# An antibody Fv against a NIPSNAP domain

A histidine on a helix marks one end of this binding site, which continues across a hydrophobic patch and an exposed strand to a loop carrying a lysine and an aspartate. The target is a NIPSNAP domain-containing protein from Gammaproteobacteria, possibly a single domain of it. The binder is an antibody Fv with a heavy chain (HC) and a light chain (LC). Every structure and effect on binding here is a computational prediction, and none has been measured.

Target sequence: MKQLRIYTLKDKNTAETYFHHHWPKHLISLPKFGIFINNVYLGTDDQASQVIAIVTLPDGCDPHALNQEYMRSEEFKADMEGFDISGIIRVEEISLETTLF

Starting Fv: VH: EVQLQESGPSLVKPSQTLSLTCSVTGDGSPYVLRSWIRKFPGNKLEYMGYIFSDVFTGYHPSLKSRISITRDTSKNQYYLQLNSVTTEDTATYYCASGNLDVWGAGTTVTVSS VL: DIVLTQSPATLSVTPGDSVSLSCRASQSIGTYLHWYQQKSHESPRLLIKYVSELQSGIPSRFSGSGSGTDFTLSINSVETEDFGMYFCQQDNKQPHTFGGGTKLEIK

Backbone model:
Amino acid sequence: MKQLRIYTLKDKNTAETYFHHHWPKHLISLPKFGIFINNVYLGTDDQASQVIAIVTLPDGCDPHALNQEYMRSEEFKADMEGFDISGIIRVEEISLETTLF
Amino acid sequence: EVQLQESGPSLVKPSQTLSLTCSVTGDGSPYVLRSWIRKFPGNKLEYMGYIFSDVFTGYHPSLKSRISITRDTSKNQYYLQLNSVTTEDTATYYCASGNLDVWGAGTTVTVSS
Amino acid sequence: DIVLTQSPATLSVTPGDSVSLSCRASQSIGTYLHWYQQKSHESPRLLIKYVSELQSGIPSRFSGSGSGTDFTLSINSVETEDFGMYFCQQDNKQPHTFGGGTKLEIK
């Protein structure tokens, strides 16, 4: 199952920090939970405070339960070392059926 | 549009636990930063803490030993517990969301014997 | 904790006057300074984020300036609906803190 994930950070600098310093660590940790990363983007202009990811979740999973398991993990805690969680304002998850290509 | 509403007792006795509920409408996402703020008599505001998802909380250091912020995603509510209250906890309590751009109406709590 | 000191504590003006409200931080907070208005019997309302970013629906008579430790909220030609409390807030470092407020009242 594919999801579009939109992370809204408190500002552009926080989004850049999350994208450049913390998301690379997620590239290693998320697959350990069966989550494949299709791509990760940093927003621009009106979306400069956003990080956008496309991920693929295991078939038949409960996405909320899986995400909670990941967020409670030592892997995630290590990925987020030095990052103020209150800088993450919102995460939107949009289920995606299929791709055109 | 996102709306927040506080509810709970208006009077609590010293040494008891203050329990407040914030009910959220117009935004059912479990992944939004939710906060509690209070305003003391004399107009002093204090950021009490936040919750993000069911996983992360952060508390004002002066409250850390007696505060708990939790949420119930199925009810779209989040909660404040403040243990061992004194008269100095008399305040108007607000819930707020996001970058503190949406606030509830506030609920006044008096701590008195 | 980062202390925000607002001055004056009270500002008495006549509608049509232009005013400036001061907020001073105990250490540099860059541009992580936000302004709120609270009228009687209402909750706080976000006016300005990041020193000078006017929020949607806020009249253009409000503006903000400053950086580092010294910040100003300006109101050109005060209107009767502008009377109330004004608070600055910082989110540069935990714990996030508010200033003590400035009361804008009719003369």

Numbering is sequential along each chain and follows no antibody scheme. Binder residues carry HC or LC, and all others belong to the target. Each mutant is made from, and compared with, the best design so far, called the template.

## The strand edge and the lysine loop

At the start, HC Y31 and HC L33 form backbone hydrogen bonds with V91 and I89 of the target strand. The first edit, HC V32E, falls between them in CDR-H1, where the valine lies against R90. For this variant, binding to the target probably deteriorates, so the template stands. The glutamate keeps the contact and adds a salt bridge to R90. That arginine already pairs with HC D27, so another acid may add too little to repay the loss of a β-branched side chain suited to an extended backbone.

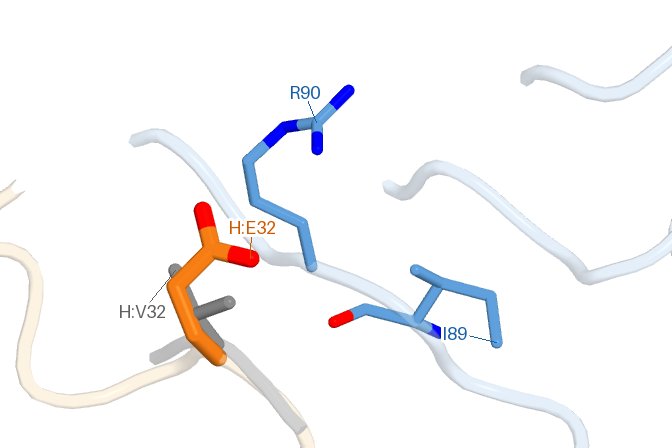
HC V32E beside target I89 and R90, with the old side chain gray, the new one orange and the target's residues blue. Dashes in these pictures mark polar contacts in a single prediction; some don't hold up in repeat predictions, and the text doesn't count them.

LC Y32Q replaces a CDR-L1 tyrosine that rests on K10 and D11 and hydrogen-bonds to D11. The predicted interaction gains strength, and this mutant becomes the template. The glutamine keeps a hydrogen bond to D11 without the ring's packing, while HC S53 gains one to Q68. A slim, flexible amide may suit this charged loop better than an aromatic ring.

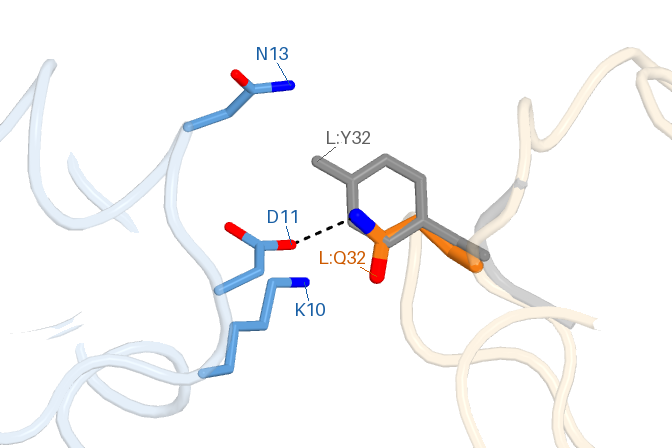
LC Y32Q with target K10, D11 and N13.

HC N99L alters the CDR-H3 asparagine that touches K10 and I89. This binder should hold the target less avidly than the template, and the edit is dropped. Leucine touches the same residues, so the contacts do not explain the loss. Possibly a purely nonpolar group sits poorly beside the lysine's charge and backbone.

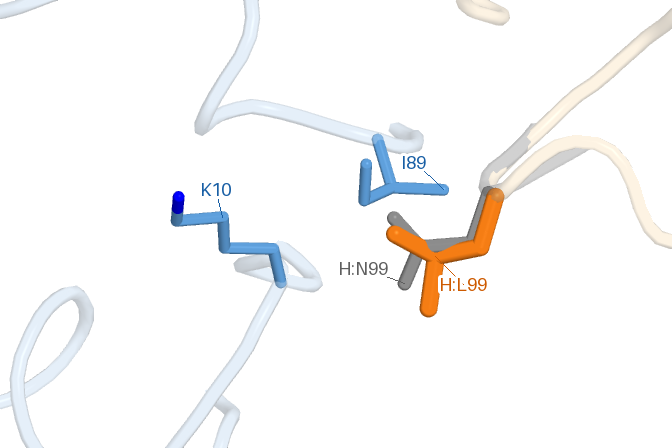
HC N99L with target K10 and I89.

## The helix face and the light-chain flank

HC P30T changes a CDR-H1 proline that leans on H64. Binding probably persists unchanged, and the template keeps its proline. Threonine only grazes H64, which suggests that close packing from this position contributes little.

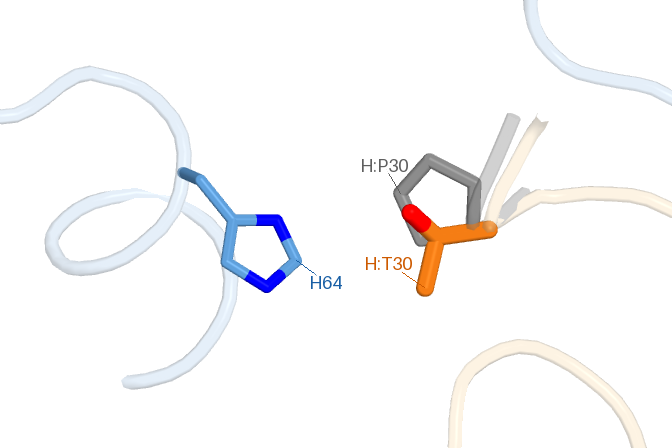
HC P30T next to target H64.

HC D54E lengthens a CDR-H2 acid that, in the current template, hydrogen-bonds to Q68 and forms a salt bridge with R72. The modelled interaction strengthens, and the edit is carried forward. Glutamate gives up R72 and hydrogen-bonds to both H64 and Q68, while HC S53 trades its bond to Q68 for contact with M71. The extra methylene plausibly lets the carboxylate span neighboring turns of the helix, which seems worth more than the exposed salt bridge.

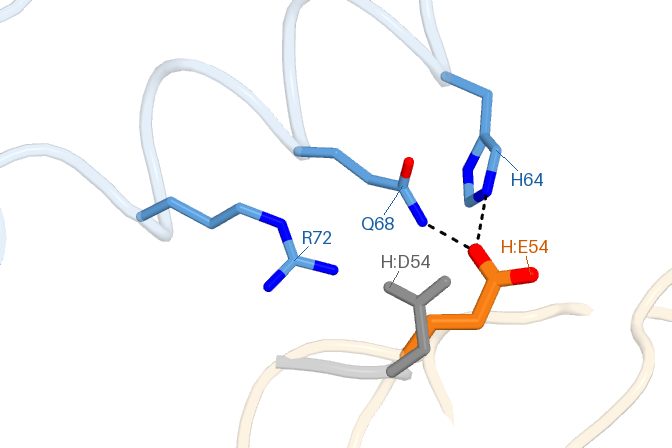
HC D54E with target H64, Q68 and R72.

LC H96Y enlarges a CDR-L3 histidine that only brushes D84 and S86. The mutant should bind about as avidly as the template, which is retained. Tyrosine gains a hydrogen bond to S86, but K10 loses its hydrogen bond to LC Q32 and its salt bridge to LC D91, and HC S53 leaves M71. The gain and the losses may cancel.

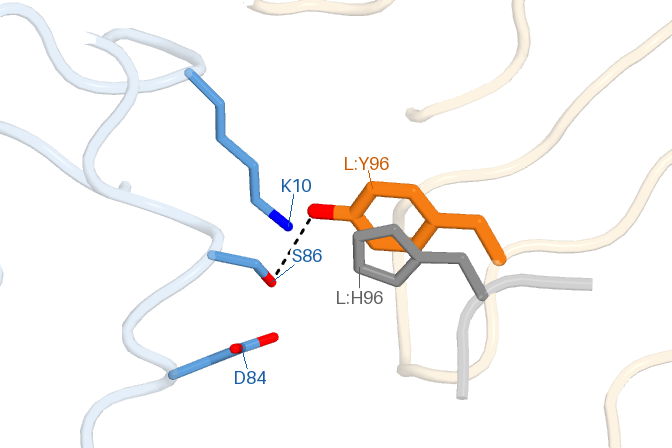
LC H96Y with target K10, D84 and S86.

HC N99Q extends the asparagine, which by now hydrogen-bonds to the K10 backbone as well as touching K10 and I89. Binding is expected to stay about level, and the edit is not kept. Glutamine makes only glancing contact with either residue, and the salt bridge from LC D91 to K10 disappears. Taken with the leucine mutant, this suggests that polarity matters more here than an exact fit.

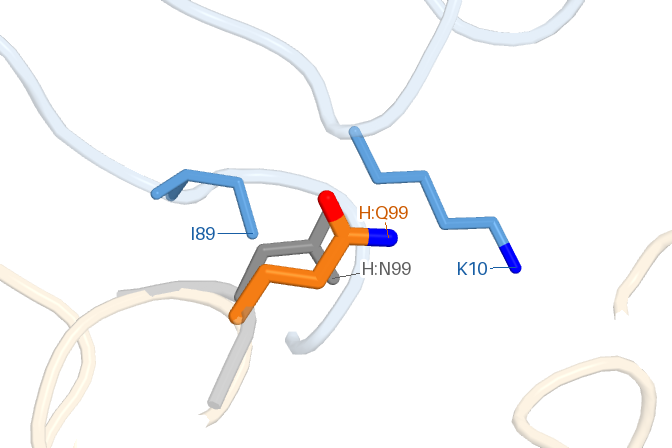
HC N99Q with target K10 and I89.

## Where the helices meet the strand

HC Y31D removes a tyrosine that hydrogen-bonds to H64 and N67, nestles against those residues and M71, V91 and E93, and pairs its backbone with V91. The computed interaction loses strength, so the tyrosine stays. Aspartate retains only the V91 contacts and brings a negative charge close to E93, while HC E54 loses its bond to H64. The short side chain cannot reach the helix, and charge repulsion may add to the cost.

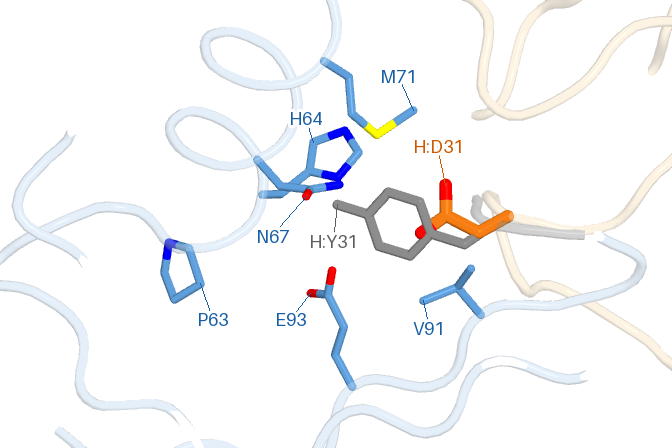
HC Y31D among target H64, N67, M71, V91 and E93.

HC E54T shortens the glutamate that links H64 and Q68. This binder should be less avid than the template and is set aside. Threonine hydrogen-bonds to R72 instead. Nearby, HC Y31 loses packing with N67 and HC S53 with M71, although HC F52 gains contact with I85. As with aspartate, a short side chain that engages R72 seems a poor substitute for one that reaches H64.

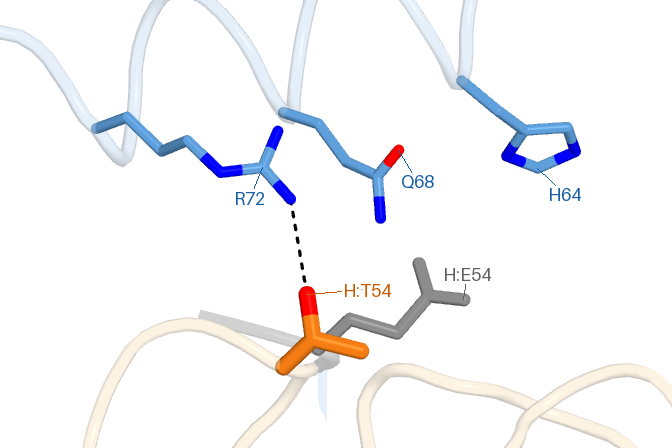
HC E54T with target H64, Q68 and R72.

HC F56I changes the CDR-H2 phenylalanine that sits on the hydrophobic patch of M71, F76 and I85. Binding probably improves, and this mutant is the new template. Isoleucine covers the same residues, and HC F52 gains contact with M71 and V91, though HC N99 loses its bond to the K10 backbone. The smaller side chain may satisfy the patch while letting the neighboring ring settle more closely.

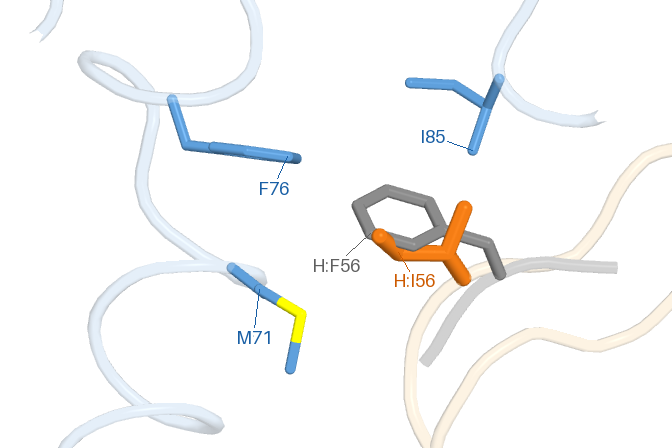
HC F56I with target M71, F76 and I85.

HC S53R puts a long cation in place of a CDR-H2 serine that touches M71. The predicted interaction is far weaker, and the serine is kept. Arginine still touches M71 and forms a salt bridge with E93, but HC Y31 loses both its hydrogen bond and its packing with N67, and HC P30 comes off H64. The arginine probably crowds CDR-H1, at a price the ion pair cannot cover.

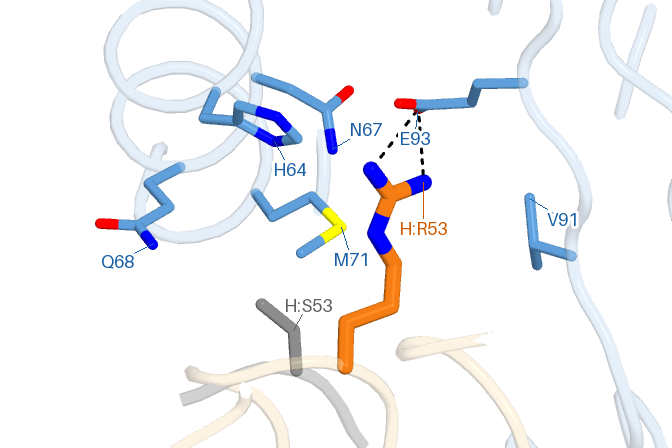
HC S53R among target H64, N67, Q68, M71, V91 and E93.

HC Y50H shrinks a CDR-H2 tyrosine that lies against I85 and S86. The mutant should bind less avidly, leaving the template in place. Histidine hardly reaches either residue, and LC Q94 loses its hydrogen bond to S86. The larger ring likely fills this spot and helps hold S86 against the light chain.

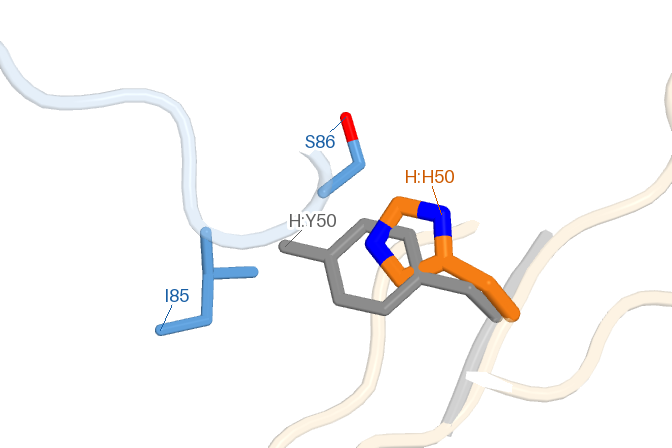
HC Y50H with target I85 and S86.

## The histidine's surroundings and the adjoining strand

HC E54W swaps the glutamate bonded to H64 and Q68 for a bulky aromatic. Binding probably deteriorates sharply, and the edit is discarded. Tryptophan lies across both residues but hydrogen-bonds only to Q68. HC S53 again loses M71, while HC F52 picks up I85. Reach alone appears insufficient: of the side chains tried here, only glutamate offers an acceptor to H64, and the indole may also be too large.

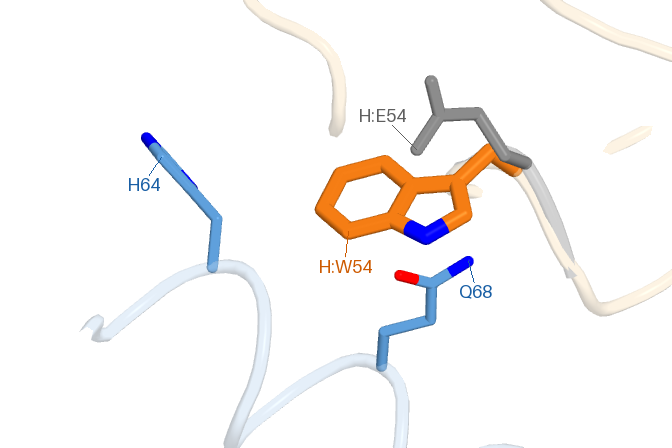
HC E54W with target H64 and Q68.

HC Y31S trims the tyrosine, which in this template hydrogen-bonds to H64 and N67 and contacts them along with V91 and E93. The modelled interaction weakens, and the template holds. Serine keeps the packing and backbone bond with V91 but nothing else, and HC P30 loses H64. Since a neutral residue also falls short, the aspartate's deficit probably owes much to lost reach, whatever its charge adds.

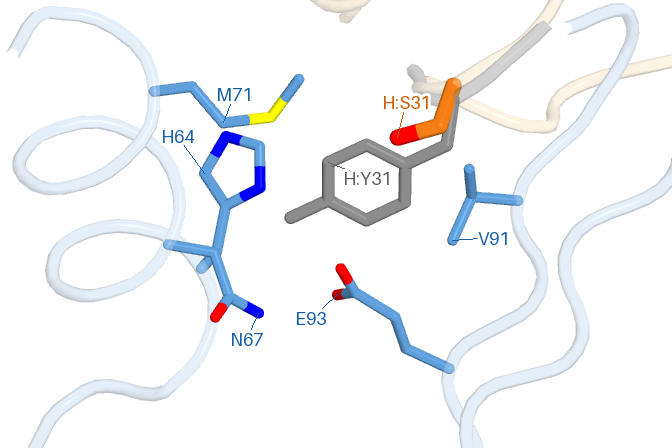
HC Y31S among target H64, N67, M71, V91 and E93.

HC V32I adds a carbon to the valine resting on R90. This binder should be about as avid as the template, so the valine remains. Isoleucine makes the same contact. Its tolerance, set against the glutamate result, fits a preference for a β-branched hydrophobic residue along the strand.

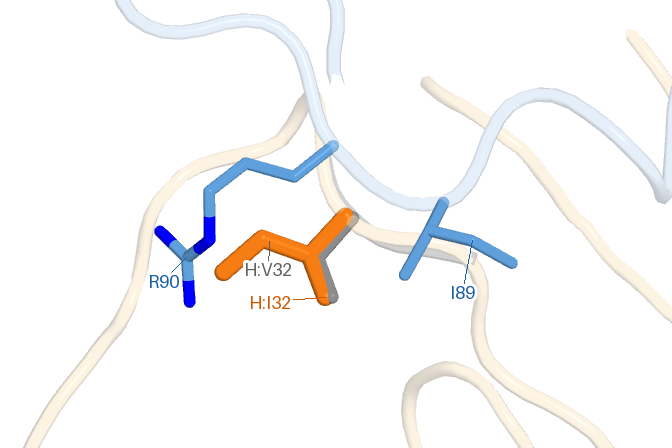
HC V32I beside target I89 and R90.

HC Y31F removes just the hydroxyl from the tyrosine that bonds to H64 and N67 and spans the gap to V91 and E93. Binding probably suffers greatly, and the edit is not adopted. Phenylalanine preserves the packing and the backbone bond, but the hydrogen bonds to H64 and N67 vanish, as does the one from HC E54 to H64. The ring may now cover polar groups without giving them a partner. That could make it costlier than serine or aspartate, which would leave room for water.

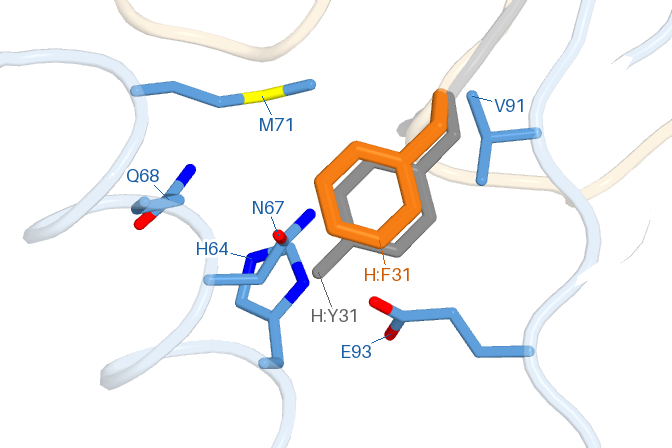
HC Y31F among target H64, N67, Q68, M71, V91 and E93.

HC Y31W places a larger ring at the same position, where tyrosine links H64 and N67 to V91 and E93. The computed interaction loses a great deal of strength, and the template is unchanged. Tryptophan extends the packing to Q68 and M71 and hydrogen-bonds to E93, yet bonds to neither H64 nor N67. HC E54 also loses H64, and HC S53 loses M71. As with phenylalanine, covering the helix seems costly when its polar groups go unsatisfied.

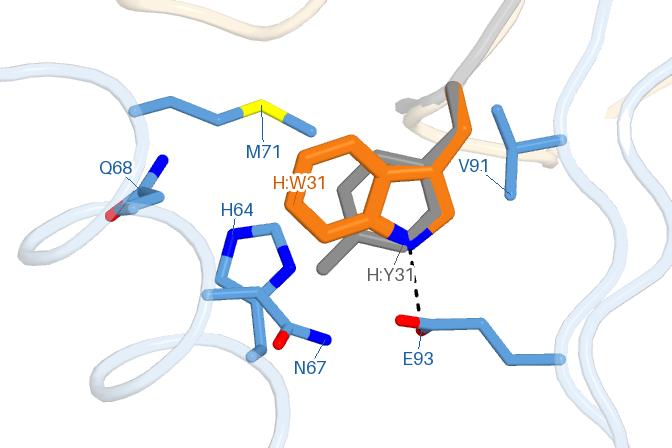
HC Y31W among target H64, N67, Q68, M71, V91 and E93.

## The whole interface

The best design overall carries LC Y32Q and HC D54E/F56I. It is predicted to bind far better than the starting Fv, and its interface is modelled with confidence.

Final Fv: VH: EVQLQESGPSLVKPSQTLSLTCSVTGDGSPYVLRSWIRKFPGNKLEYMGYIFSEVITGYHPSLKSRISITRDTSKNQYYLQLNSVTTEDTATYYCASGNLDVWGAGTTVTVSS VL: DIVLTQSPATLSVTPGDSVSLSCRASQSIGTQLHWYQQKSHESPRLLIKYVSELQSGIPSRFSGSGSGTDFTLSINSVETEDFGMYFCQQDNKQPHTFGGGTKLEIK

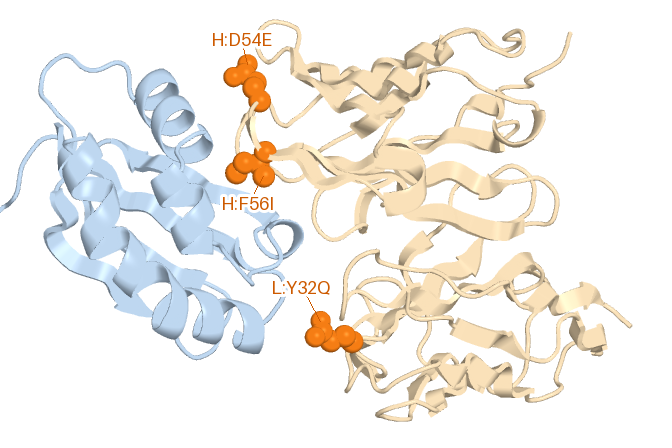
The final complex, with the target pale blue, the binder pale orange and the side chains that differ from the start shown as orange spheres.

On the helix, the predictions favor hydrogen-bond partners of the right length: tyrosine at HC 31 for H64 and N67, and glutamate at HC 54 for H64 and Q68, with a small residue at HC 53. Along the strand, the backbone pairing with I89 and V91 persists, HC D27 pairs with R90, and valine or isoleucine suits HC 32. The M71, F76 and I85 patch prefers isoleucine to phenylalanine at HC 56, while I85 and S86 prefer tyrosine to histidine at HC 50. Near K10 and D11, amides are favored at LC 32 and HC 99.

The predictions disfavor any tested replacement of HC Y31, especially another aromatic, as well as arginine at HC 53, threonine or tryptophan at HC 54, and leucine at HC 99. They also warn against adding a salt bridge for its own sake, since the new ones to R90 and E93 both come with weaker predicted binding.